Interviewer: The target is a DUF4274 domain-containing protein from Actinomycetes, possibly a single domain of it: MHCDDEEFEQLRLLDRLRRDNPVLTAWLTRHSNAFPAWTSRHKGVWDFSLDSLDRLETLVRAAYPGYDEARDGEDGDLLPVAAWYLGEVHNRHFGTSWQYHPDSPTAAGPRIRPFVMPPWERIFDYEDEDGIEDDARPMFTPMEALYRLFVPGTPPLRDGSPYEPTA

The starting antibody Fv, numbered sequentially along its heavy (H:) and light (L:) chains, is: VH: EVQLVESGGGLVQPKGSLKLSCAASGFTFSKKWMNWVRQAPGKGLEWVARIQNKKLSYATYYADSVKDRFTISRDDSQSMLYLQMNNLKTEDTAMYYCVRESPKYSDYREIEVLDYWGQGTLVTVSA VL: DIQMTQSTSSLSASLGDRVTISCRASQDIYGYLNWYQQKPDGTVKVLIYYTDSLHSGVPSRFSGSGSGTDYSLTISNLEQEDIATYFCQQNFMLPLTFGGGTKLEIK

Designer: Every structure and binding outcome here is computed, not measured.

Interviewer: In the first round, do L:Y30F and L:Y32W help or hinder binding?

Designer: A large predicted hindrance. Both tyrosines sit in CDR-L1. L:Y30 rests against target Y67 and R71 and hydrogen-bonds to D68, while L:Y32 hydrogen-bonds to target E144 and R148. The replacements remove both hydroxyls, and the variant has no reliable pose. Either could be responsible.

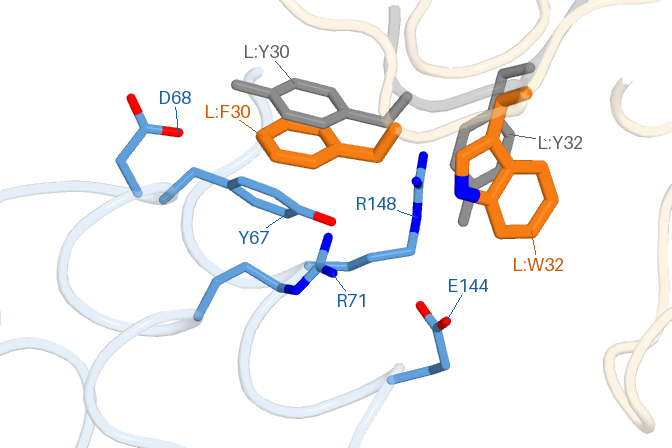
L:Y30F and L:Y32W near target Y67, D68, R71, E144 and R148, with old side chains gray, new ones orange and target residues blue. These views use one predicted model apiece and draw its polar contacts as dashes; the text goes by what most predictions agree on, which may be fewer bonds.

Interviewer: Would H:Y108W with L:S56D make the binder better?

Designer: Probably not; it looks worse. H:Y108, in CDR-H3, nestles against target H101, F115 and M139, and its backbone hydrogen-bonds to T141. L:S56, in CDR-L2, grazes target E133. Tryptophan might crowd its site, or aspartate might meet repulsion, but the placement is too uncertain to tell.

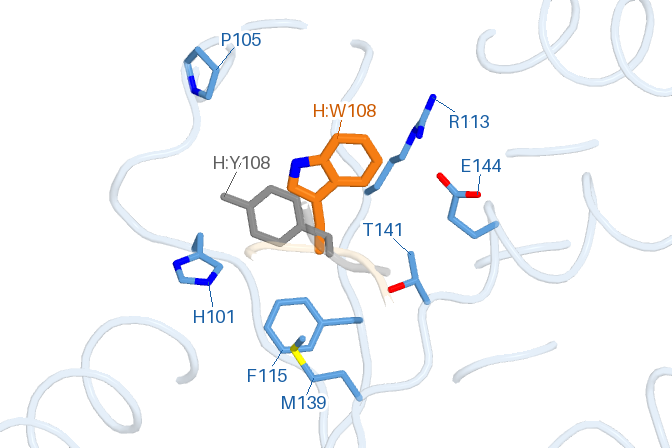
H:Y108W beside target H101, F115, M139 and T141.

Interviewer: Does L:Y30F alone qualify as an improvement?

Designer: It doesn't; predicted binding falls sharply, and no dependable pose emerges. Phenylalanine keeps the ring but cannot hydrogen-bond to target D68, which suggests the hydroxyl matters. This replacement could account for the first round's drop by itself.

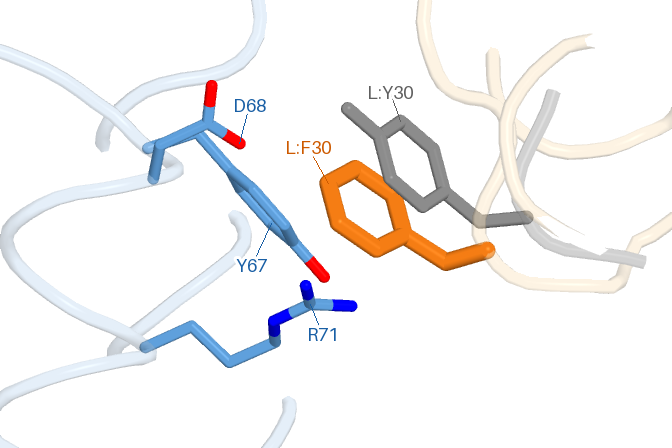
L:Y30F beside target Y67, D68 and R71.

Interviewer: How would you classify L:Y30R, L:Y32D and L:F92H together?

Designer: Strongly detrimental, by prediction. L:F92, in CDR-L3, lies against target Y67 and V151, with a backbone hydrogen bond to R148. Histidine makes that spot more polar, while the other replacements could put like charges near target R71 and E144. Without a trustworthy pose, I can't divide the blame.

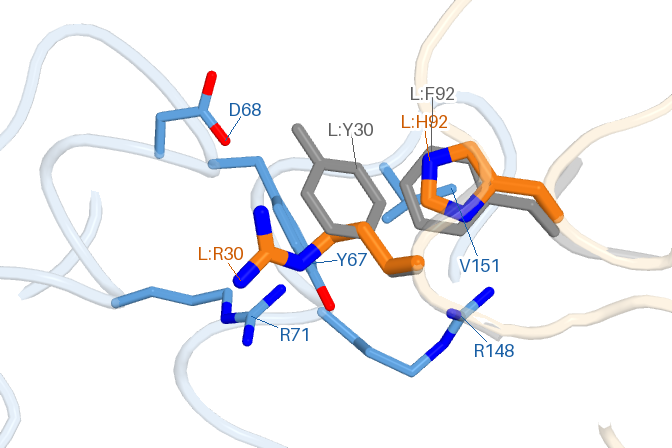
L:Y30R and L:F92H, overlaid on the earlier pose, near target Y67, D68, R71, R148 and V151.

Interviewer: How does H:Y108F with L:S56D stack up against the working design?

Designer: Behind it in the predictions, with the pose unresolved. Phenylalanine keeps a ring for target F115 and M139 but drops the hydroxyl. Since both H:Y108 variants so far also carry L:S56D, the aspartate could explain both declines.

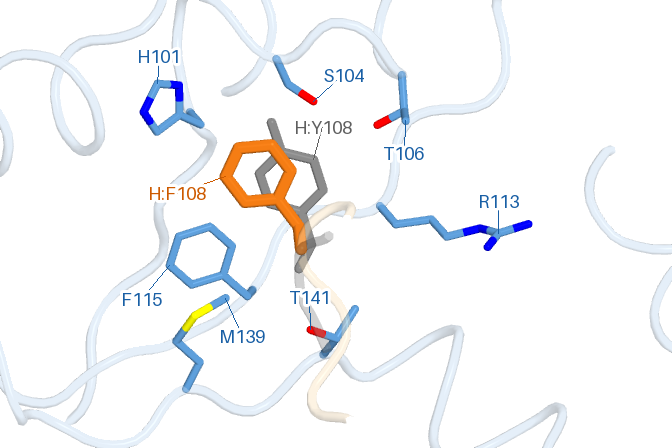
H:Y108F beside target H101, F115, M139 and T141.

Interviewer: What does H:Y105F do to affinity?

Designer: It reduces predicted affinity. This CDR-H3 tyrosine leans on the target loop at P138 and M139. Phenylalanine should suit such nonpolar neighbours, yet the variant finds no convincing pose. The hydroxyl seems useful, though the contacts don't show why.

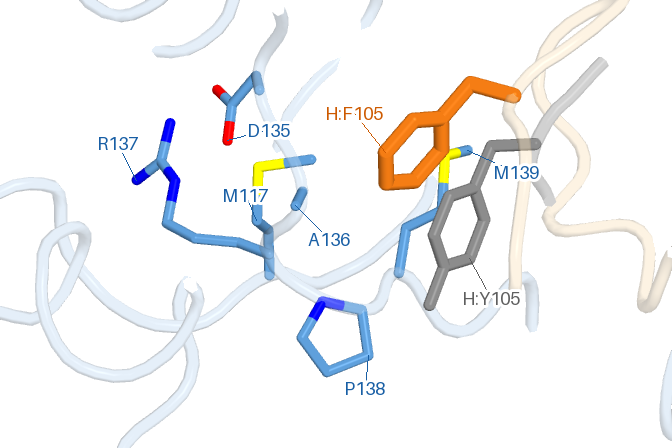
H:Y105F beside target P138 and M139.

Interviewer: What's your verdict on H:W33Y, H:L56I and L:F92L?

Designer: A major hindrance, as modelled. H:W33, in CDR-H1, has no consistent target contact, and H:L56, in CDR-H2, touches target D159. L:F92L takes away the ring that meets target Y67 and V151. That is a plausible cause, but the pose is uncertain and the replacements come together.

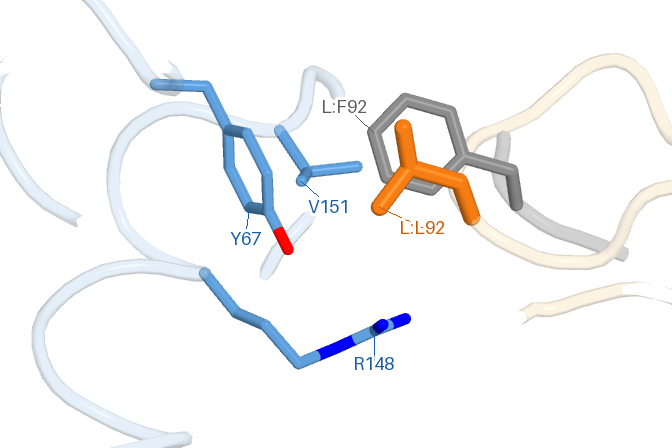
L:F92L beside target Y67, R148 and V151.

Interviewer: Would H:R109I make it better?

Designer: Probably, yes, and it becomes the working design. This CDR-H3 arginine forms a salt bridge with target E144 but also sits near the positive R113. Isoleucine still presses against E144 and carries no charge. Relieving that repulsion may outweigh losing the bridge, along with H:Y108's contacts with target H101 and F115 and H:K55's with Y163.

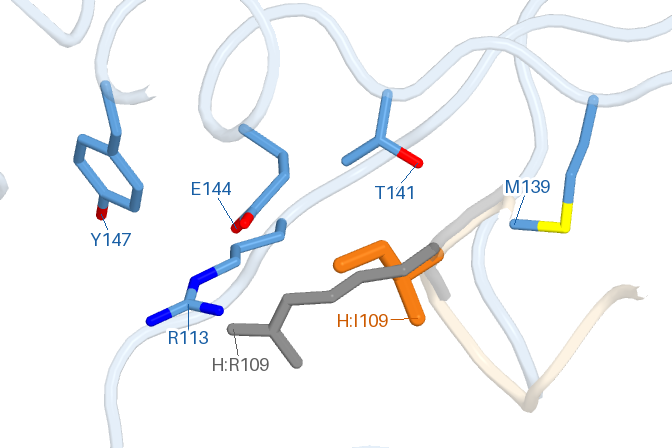
H:R109I beside target R113 and E144.

Interviewer: Do H:Y116R and L:Y32R count as an improvement?

Designer: They do; predicted binding goes up, and both carry forward. H:Y116, in CDR-H3, has no lasting contact, whereas arginine there forms a salt bridge with target E129. L:R32 trades the tyrosine's hydrogen bonds for a salt bridge to target E144, still lying against R148 despite their like charges. It may supply the charge partner E144 lost last round, but neither replacement is isolated.

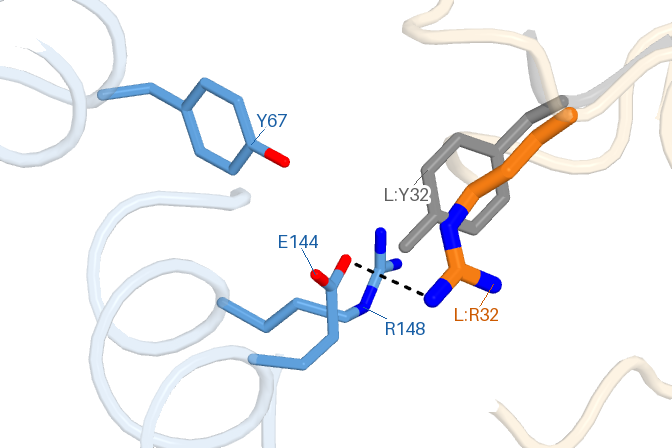
L:Y32R beside target Y67, E144 and R148.

Interviewer: Is L:F92V enhancing, neutral or detrimental?

Designer: Severely detrimental in the prediction, leaving no credible pose. Valine is hydrophobic but short, and probably cannot span target Y67 and V151 as the ring does.

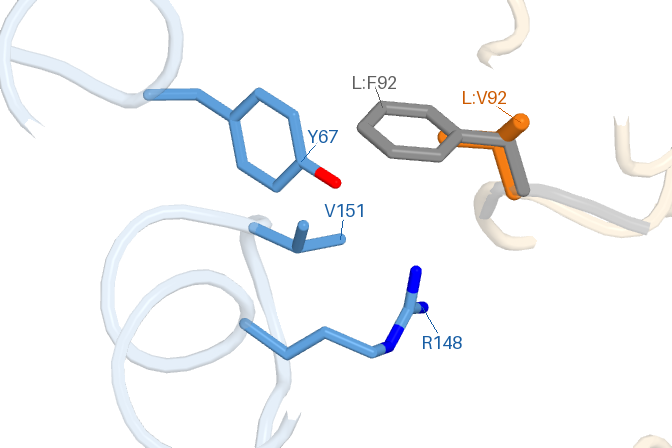
L:F92V, overlaid on the earlier pose, near target Y67, R148 and V151.

Interviewer: How does L:F92E compare with the working design?

Designer: It is predicted to trail it. Glutamate keeps the backbone bond and the packing against target Y67, adding a hydrogen bond to Y67 and a salt bridge to R148. But the V151 contact disappears, as do L:Y30's bond to target D68 and H:R116's bridge to E129. New polar contacts, and some packing gained elsewhere, apparently don't compensate. Taken with valine, this suggests the site prefers a large nonpolar ring.

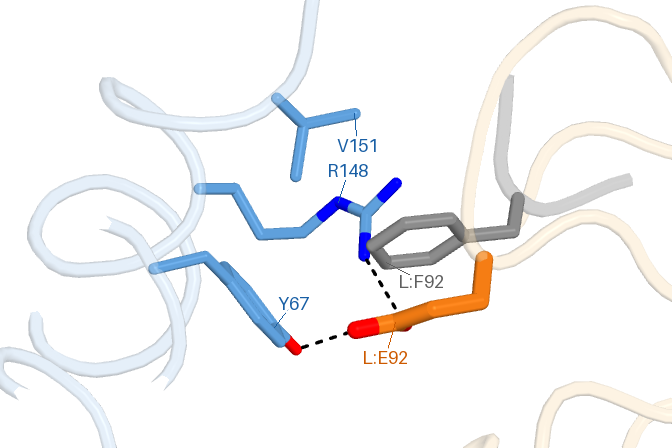
L:F92E beside target Y67, R148 and V151.

Interviewer: What do H:S106N and H:Y108Q do to affinity?

Designer: They lower it, as computed. H:S106 has no regular contact, and asparagine only brushes target M139. H:Q108 keeps the backbone bond to target T141 but loses the packing that tyrosine makes against R113 in the working design. The missing ring may be the cost, though asparagine could contribute.

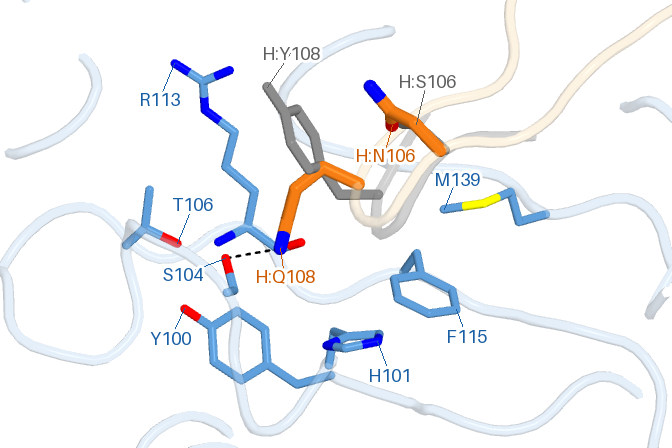
H:Y108Q and H:S106N near target H101, R113, F115 and M139.

Interviewer: Is H:Q52W a help, a hindrance or neither?

Designer: A predicted help, so the working design takes it on. This CDR-H2 glutamine makes no stable contact, while tryptophan lies across target G153, T154 and P155. Glycine and proline offer a good surface for a broad, flat ring. The pose shifts, bringing H:W33 onto target P155 and framework H:Y61 onto G153, although H:R116 loses its bridge to E129.

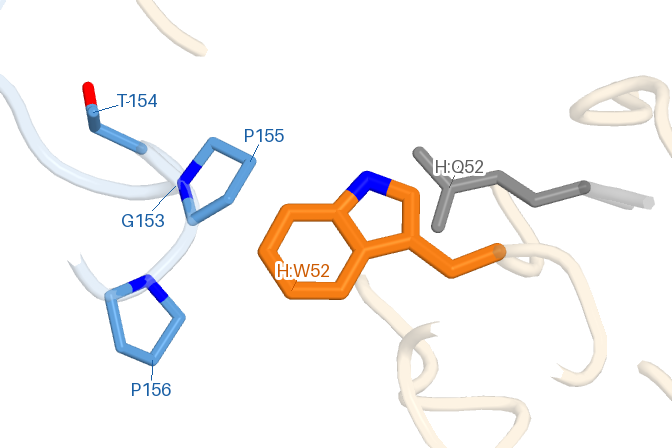
H:Q52W beside target G153, T154, P155 and P156.

Interviewer: Would H:E110Q, L:S56Y and L:N91S improve it?

Designer: Probably, yes, and all are kept. L:S56 only skims target D130 and I132, whereas tyrosine settles against the hydrophobic I132. H:Q110 sheds a charge but stays in faint contact with target M139 and P162, as L:S91 does with R148. H:R50 also gains a hydrogen bond to the target's G153 backbone. The tyrosine is the most visible change, but credit belongs to the set.

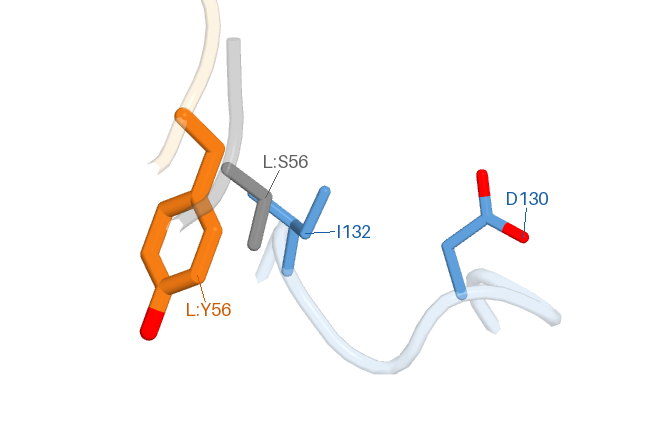
L:S56Y beside target D130 and I132.

Interviewer: Which design is best overall?

Designer: That last one, carrying H:Q52W, H:R109I, H:E110Q, H:Y116R, L:Y32R, L:S56Y and L:N91S. It is predicted to bind far better than the start, with a confidently modelled interface: VH: EVQLVESGGGLVQPKGSLKLSCAASGFTFSKKWMNWVRQAPGKGLEWVARIWNKKLSYATYYADSVKDRFTISRDDSQSMLYLQMNNLKTEDTAMYYCVRESPKYSDYIQIEVLDRWGQGTLVTVSA VL: DIQMTQSTSSLSASLGDRVTISCRASQDIYGRLNWYQQKPDGTVKVLIYYTDSLHYGVPSRFSGSGSGTDYSLTISNLEQEDIATYFCQQSFMLPLTFGGGTKLEIK

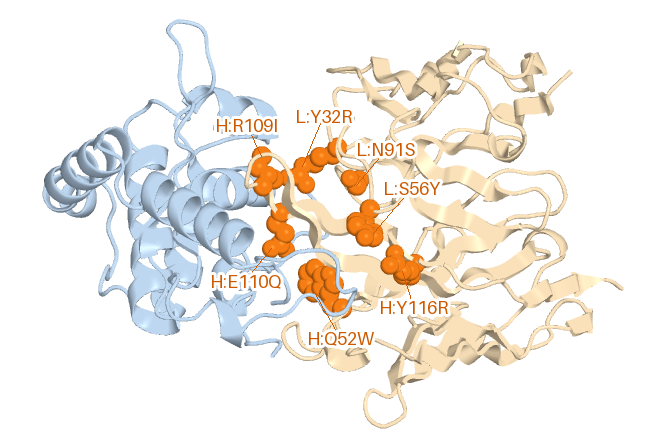
The final complex, with the target pale blue, the binder pale orange and side chains that differ from the start as orange spheres.

Interviewer: What does this target want from a binder?

Designer: The predictions favor aromatic side chains on its helices and loops. Keep tyrosine at L:30 for target Y67, D68 and R71, phenylalanine at L:92 for Y67 and V151, and tyrosine at H:105 for P138 and M139. Put tryptophan at H:52, against the target's G153 to P155 loop, and use uncharged isoleucine at H:109, near R113.

With less certainty, since they only change in combinations, they favor tyrosine at H:108 for target H101, F115 and M139, tyrosine at L:56 for I132, and arginines at L:32 and H:116, which end up paired with E144 and D130.

Avoid stripping the hydroxyl from L:Y30 or H:Y105, or making L:F92 small or acidic, and treat aspartate at L:56 with suspicion. Judge a salt bridge by its surroundings, including nearby like charges and the packing it displaces.